# An antibody Fv against a Hyphomicrobiales DNA-binding protein

The target was a DNA-binding protein from Hyphomicrobiales, possibly a single domain of it.

Target sequence: MNEAEKPSSEGTPPACLPAHLDKPRLRREHASEYLDVVFGITIAPATLAKYVTIGGGPEFQKVNRTPLYPRHSLDAWAKKKLGPLIASSSQAG

Its site combined helical surfaces (R28–H30 and parts of P45–T53), strand residues (K62, V63, T66–L68) and loop residues (K23, R25, R27, N64, R65). The binder was an antibody Fv.

Starting design: VH: EVKLLESGGGLVQPGGSQKLSCAASGFDFDIYWMSWVRQAPGKGLEWIGEIYPTGSEINYTPSLKDKFIISRDNAKNTLYLQMSKVRSEDTALYYCARLYDFRIGYWGQGTTLTVSS VL: DIVMTQAAFSNPVTLGTSASISCRSSKSVLAIDGENDLYWYLQKPGQSPQLLIYQASNRASGVPDRFSSSGSGTDFTLRISRVEAEDVGVYYCAQNLEVPVTFGGGTKLEIK

The two are predicted to dock like this:
């Protein structure tokens, strides 16, 4: 069974996400929390704000000027940030 | 500690122009939306507008759009409000504000503009 | 523009009892993500406003848990349990769903 990469790289959400994170789109503060809870990635909300200006962060949509982060965008960004599972440091790239 | 210090108020004649400044310190100024809010004597709060971290997007109260220009200089950590064609109803205490997800978490002490006939 | 309506004065309260301040918006402030874009500010006498509540129910940093807010859509209530002398001031609600951002007229908290 070769599933070790799938749960880690895709994030394994808790069996029950808090209600404020269990939504299709998240505001920046909740997006930061979601990345921590689901993927173990620590990114401050201020860092996400900087990414909105300079690029390199999760994709978002503006609704009445409010940035909203779709969960699939957070998932995709987190998986790219984490990279694939490797078994030796020589595979680190 | 976050600090916002407004300046440039004072007495202005009707029809005149004035530029207000807000000196910011204690935070990374260039990643925050900033806003101006005013309060006429004995009255409530009135939002003037807001400006994106890079200055590329600016939103205004529509009735003030042609009179007031919000700008920022990120190299100087300074927010500006350029006012033109001022009238007596523009007499107010003008607050500089730092936004976080469009809530105003920090307010300056304000600078008073007085428009007298 | 979304009009925010507040009574100019609260019912006077005795220190240590509860106060309630109402806010009504002319249209729903419920955003597409399920958050209400409603905010509460306190302006103490001679001071700048300070944020109390954001997104209808979240206390800002440093705000005591005796401050709470309830409501959804168009009707919101700020509740202050165990009112203290330092709570005196004018309470403003504001919406941030749409530009222009609009404030209520403010409600002055009075102590008996």

Numbering runs sequentially along each chain. Binder residues are marked VH or VL, and unmarked residues are the target's. All structures and outcomes were computed, not measured. Each trial modified the working design, the best so far, and was compared with it.

## The edges of the site

Trial 1 combined VH Y32R and VL E35D. The tyrosine had grazed A46, while the glutamate had formed a salt bridge with K23 and rested against R27. For binding the target, the pair was predicted to be detrimental, and it was dropped. No reliable pose emerged. Aspartate may have been too short to reach K23, or arginine unwelcome near a basic surface.

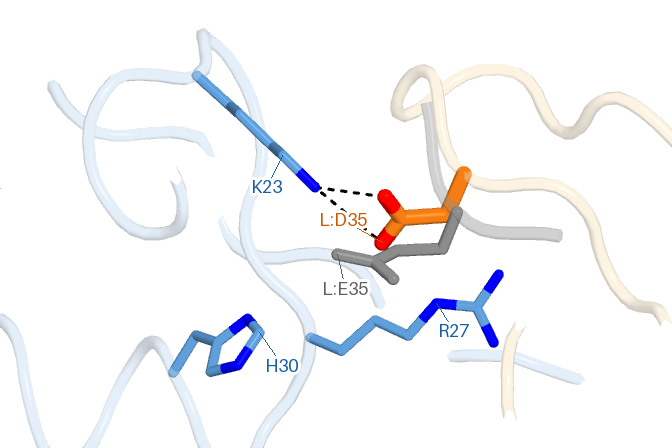
VL E35D beside K23, R27 and H30, with the old side chain gray, the new one orange and target residues blue. Only one of the repeated predictions is pictured each time, with dashes for its possible hydrogen bonds; the text goes by what most predictions agree on, which may be fewer bonds.

Trial 2 made VH N59Q and VL Q55Y, at residues lightly touching R65 and R27, respectively. The change hurt predicted binding and was discarded. The complex could not be modelled with confidence, and such faint original contacts offered little explanation.

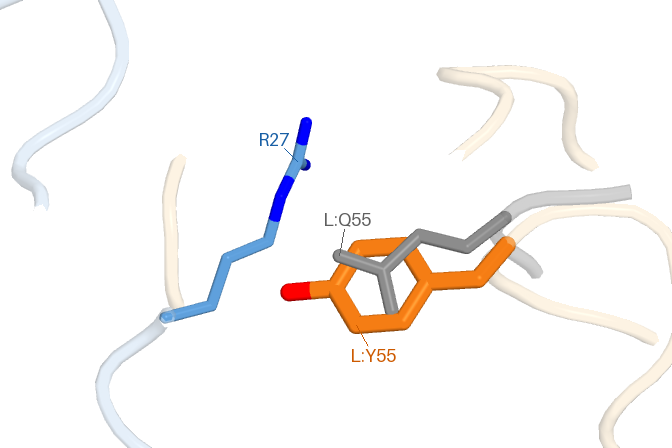
VL Q55Y beside R27.

## R28 and the strand around V63

Trial 3 introduced VH D101E and VL A31Q. The aspartate had packed and paired with R28 but lay near the like-charged E29; the alanine had only brushed R27. The replacements were predicted to make the binder more potent, and both entered the working design. VH E101 kept the R28 bridge without the E29 repulsion, while VL Q31 lay against V63 and hydrogen-bonded to its backbone. Extra reach plausibly helped at either position.

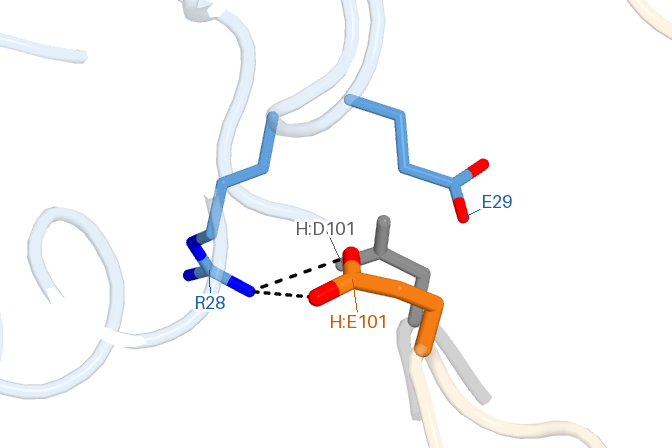
VH D101E beside R28 and E29.

Trial 4 tested VH E57W and VL Q31V, replacing the salt-bridge partner of K62 and the new hydrogen-bond partner of V63. Under this variant, interaction was expected to be strongly disfavoured, and the working design stood. No dependable pose was found. Neither new side chain could have reproduced the polar bond it displaced.

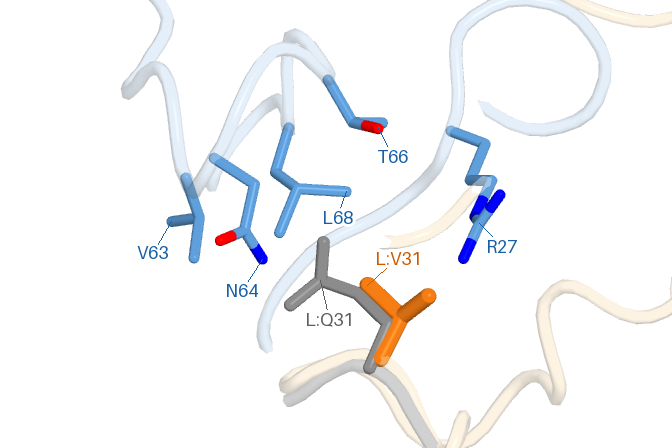
VL Q31V, laid onto the earlier design's pose, with R27, V63, N64, T66 and L68.

Trial 5 paired VH E101H, at the R28 bridge, with VL Y54Q, at a framework residue skimming E29. The variant performed worse than the working design in prediction and was set aside. Histidine packed against R28, E29 and P45 without a salt bridge, and glutamine made no lasting contact. Added packing, including some elsewhere, apparently did not repay these losses.

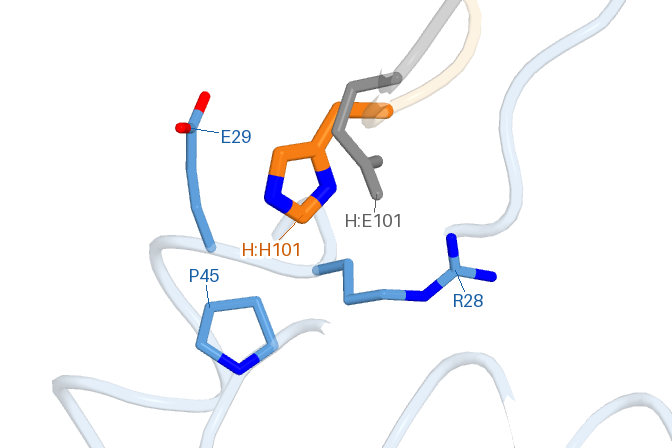
VH E101H beside R28, E29 and P45.

Trial 6 made VH E101W and VH R103Y, whose original side chains had bridged to R28 and E29, respectively. As far as computed binding went, the pair was detrimental and was not kept. Tryptophan spread across R28, A49, P67 and Y69, while tyrosine found no steady partner. Both bridges vanished, and again a ring seemed a poor substitute for the acid facing R28.

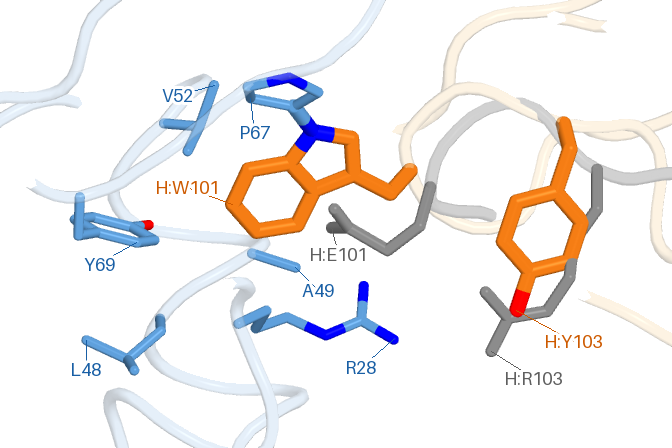
VH E101W and VH R103Y, the old binder laid onto the new pose, with R28, L48, A49, V52, P67 and Y69.

## R27, R65 and K50

Trial 7 combined VH R103D, VL D37E and VL N96D. The old residues had, in turn, bridged to E29, bridged to R27 and hydrogen-bonded to R65. The change greatly helped predicted binding, and all three were carried forward. VL E37 retained the R27 bridge and VL D96 formed one with R65. Elsewhere, VH D28 paired with K50, and VH Y100 engaged R65 as VH F102 left it. A more acidic binder probably suited this basic site, even though VH D103 now sat near E29. No single replacement could be credited.

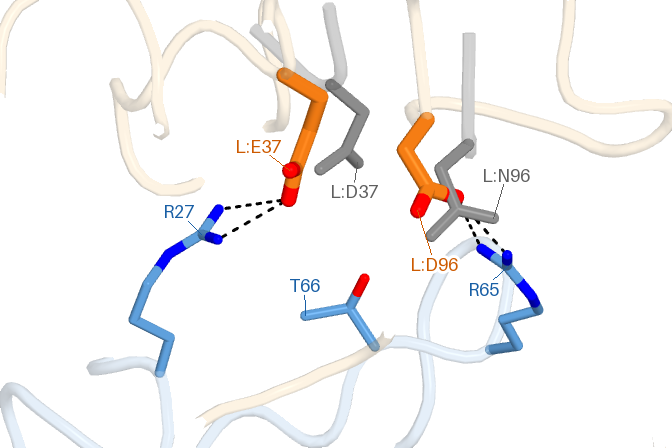
VL D37E and VL N96D beside R27, R65 and T66.

Trial 8 introduced VH S56D and VH Y100H. The serine had no steady contact; the tyrosine had packed against R65 and hydrogen-bonded to T66 and to the backbone of both. The resulting binder was predicted to be more potent and became the working design. Histidine gave up T66 but bonded to both the backbone and side chain of R65. VH D30 gained a bridge to K50, VL Q31 and VL L97 engaged N64, and the E29 repulsion disappeared. The smaller ring may have allowed better seating, although VH D56, still without a partner, could have contributed through its charge.

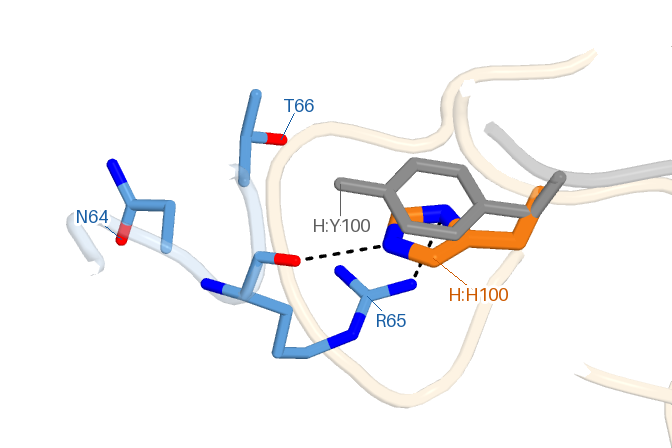
VH Y100H beside N64, R65 and T66.

Trial 9 tested VH D30P and VL D96Q, at the acids paired with K50 and R65. Interaction was computed to be disfavoured, and both were rejected. Proline merely grazed T53, while glutamine kept only the main-chain hydrogen bond to R65. Contacts shifted elsewhere, but the lost charge pairs were the likeliest cause.

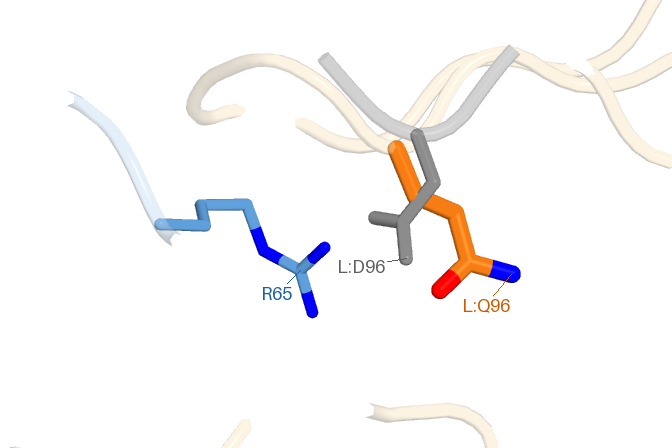
VL D96Q beside R65.

## The helical patch and the neighbouring strands

Trial 10 made VH E57F and VH F102V. The glutamate had bridged to K62, and the phenylalanine had by then settled against R28, E29, P45, A46 and A49. Against the target, the variant was predicted to perform far worse than the working design, which was retained. VH F57 made no stable contact, and valine scarcely reached R28 and P45. Losing a bridge and underfilling the helical patch could each have been costly.

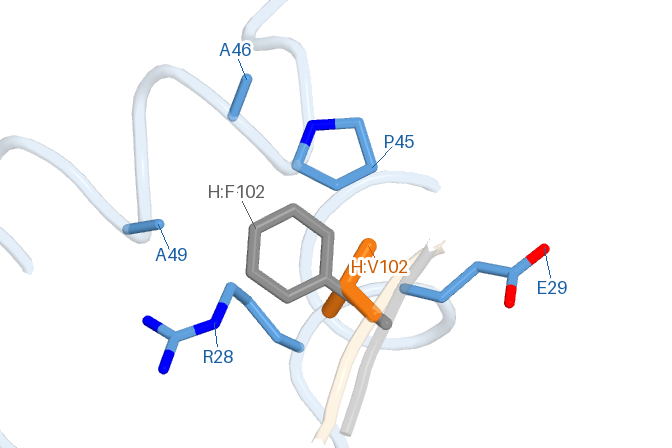
VH F102V beside R28, E29, P45, A46 and A49.

Trial 11 combined VL Q31F and VL L97V. Glutamine had hydrogen-bonded to N64 and the V63 backbone; leucine had packed against N64 and bonded to R65 through its main chain. The pair was modelled as highly detrimental to binding and was abandoned. Phenylalanine lay against V63, T66 and L68 without hydrogen bonds, and valine only brushed N64. The VH D30 bridge also disappeared, suggesting that the disturbance spread across the interface.

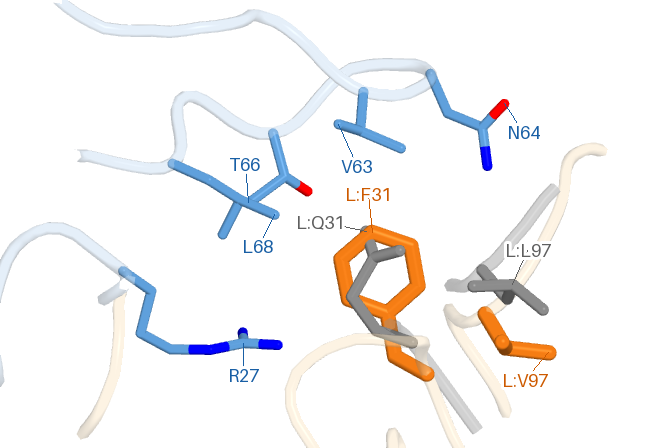
VL Q31F and VL L97V beside R27, V63, N64, T66 and L68.

Trial 12 introduced VH D30S, at the K50 bridge, and VH D103T, at a residue just touching E29. The change hurt predicted binding severely and was not adopted. Serine grazed T53, threonine had no steady partner, and VH I31 slipped off A46 and A49. As with proline, losing the K50 bridge may have loosened this edge; the binder also shed negative charge at both positions.

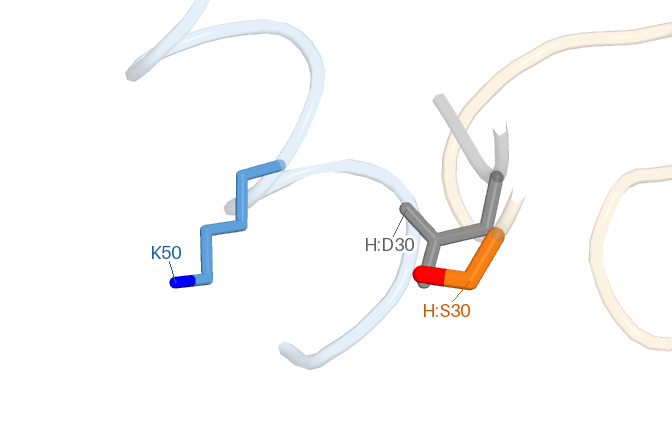
VH D30S beside K50.

## The rim near K62, K23 and N64

Trial 13 tested VH Y52D and VL G34D. Tyrosine had lightly touched V52 and K62, and glycine K23. The replacements were expected to leave the binder much less potent, so neither was kept. The aspartates found no steady partners, and contacts with P45, H30 and R65 were lost elsewhere. Added acidity was evidently not enough; the original residues may have supported loop shape.

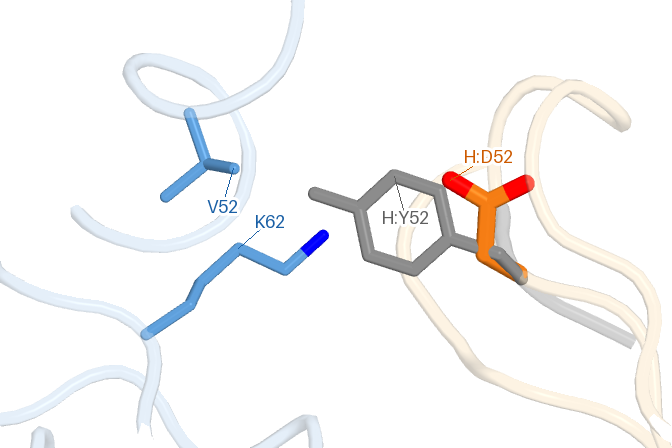
VH Y52D beside V52 and K62.

Trial 14 made VL E98D and VL V101L, both at the fringe of R65. Under this variant, modelled interaction was strongly disfavoured, and the working design stayed unchanged. Aspartate skimmed N64 and leucine made no lasting contact. VH H100, VH E101 and VL Q31 each lost an interaction. The direct contacts did not explain so large an effect.

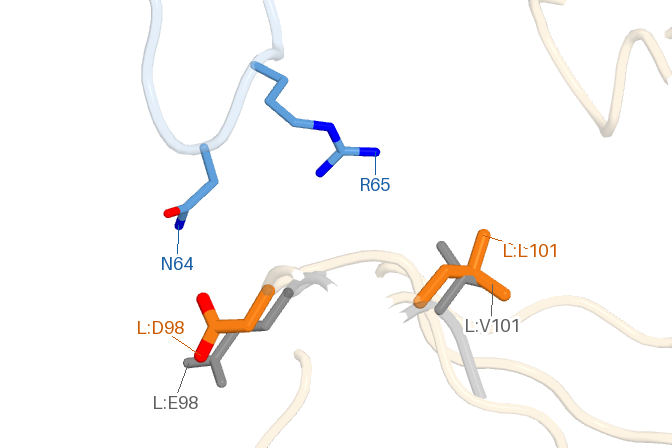
VL E98D and VL V101L beside N64 and R65.

## The P45 helix and the surface around L68

Trial 15 paired VH F102L, on the helical patch, with VL D33N. The aspartate had bridged to R27, packed against L68 and bonded to K23 through its backbone. The variant fared far worse than the working design in prediction and was discarded. Its pose was uncertain. Leucine lacked the flat ring and asparagine the charge, and either could have mattered.

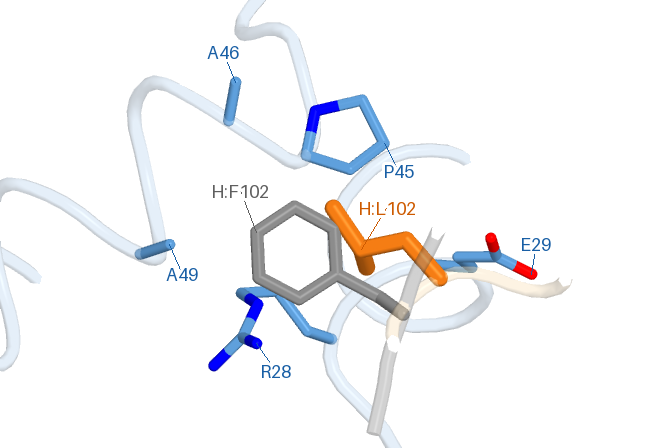
VH F102L beside R28, E29, P45, A46 and A49.

Trial 16 changed the same phenylalanine with VH F102Y and added VL G34S at the glycine grazing K23. For predicted binding, the pair was detrimental and was dropped. Tyrosine held R28, E29 and P45 but lost A46 and A49, while serine had no steady contact. The hydroxyl may have hindered seating against the alanines, or the VL loop may have needed glycine.

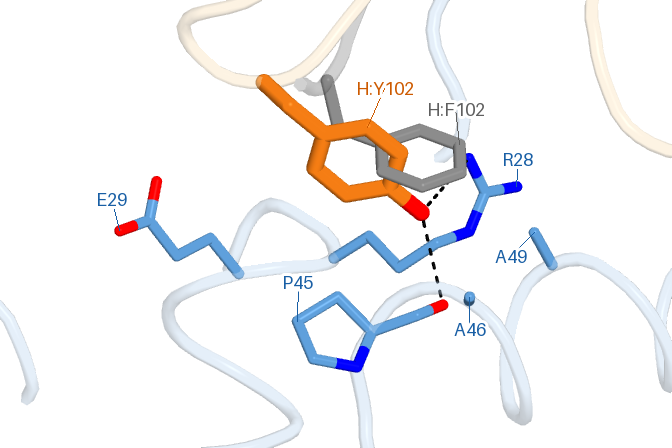
VH F102Y beside R28, E29, P45, A46 and A49.

Trial 17 combined VH I31L, VH E50Y and VL V101A. Isoleucine had packed against A46, A49 and K50, glutamate had bridged to R65, and valine had brushed R65. The change greatly hurt computed binding and was rejected. No trustworthy pose resulted. Removing an R65 charge partner was a plausible cause, inseparable from the altered packing.

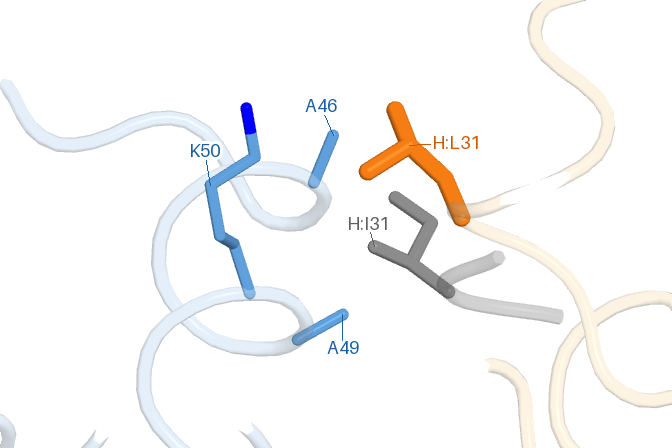
VH I31L beside A46, A49 and K50.

Trial 18 introduced VL I32P, at a residue resting on V63 and L68, and VL G34V, near K23. The binder was predicted to be far less potent, and neither was retained. It could not be placed confidently. Proline and valine both restrict the backbone and may have distorted the loop presenting acids to K23 and R27.

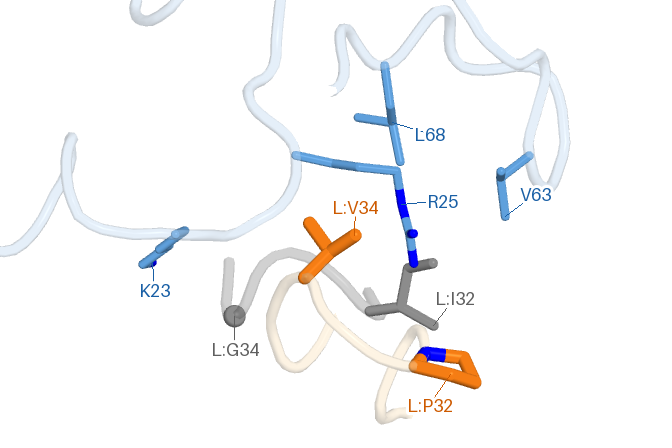
VL I32P and VL G34V beside K23, R25, V63 and L68.

## What the target asked of a binder

The best design was that of trial 8, with a confidently modelled interface and predicted binding far better than the start's. It carried VH S56D, Y100H, D101E and R103D, and VL A31Q, D37E and N96D.

Final design: VH: EVKLLESGGGLVQPGGSQKLSCAASGFDFDIYWMSWVRQAPGKGLEWIGEIYPTGDEINYTPSLKDKFIISRDNAKNTLYLQMSKVRSEDTALYYCARLHEFDIGYWGQGTTLTVSS VL: DIVMTQAAFSNPVTLGTSASISCRSSKSVLQIDGENELYWYLQKPGQSPQLLIYQASNRASGVPDRFSSSGSGTDFTLRISRVEAEDVGVYYCAQDLEVPVTFGGGTKLEIK

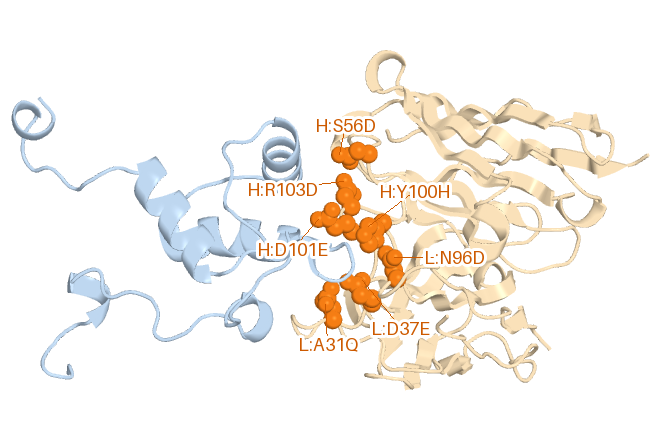
The whole final complex, target pale blue and binder pale orange, with side chains that differ from the start as orange spheres.

The predictions favoured acids placed against the target's basic residues: VH D30 at K50, VH E57 at K62, VH E101 at R28, VH E50 and VL D96 at R65, VL D33 and VL E37 at R27, and VL E35 at K23. They also favoured hydrogen-bonding side chains, with VH H100 at R65 and VL Q31 at V63 and N64. Nonpolar packing came from VH F102 and VH I31 on the helical patch, VL I32 on V63 and L68, and VL L97 and VL V99 at N64 and R65.

Because replacements came in groups, individual preferences remained inferences. The predictions argued against trading salt bridges or hydrogen bonds for bulk, shrinking or hydroxylating VH F102, replacing VL G34, and assuming that lightly touching residues were free to change. They favoured negative charge chiefly where it could reach a partner, with the surrounding packing and loop shapes preserved.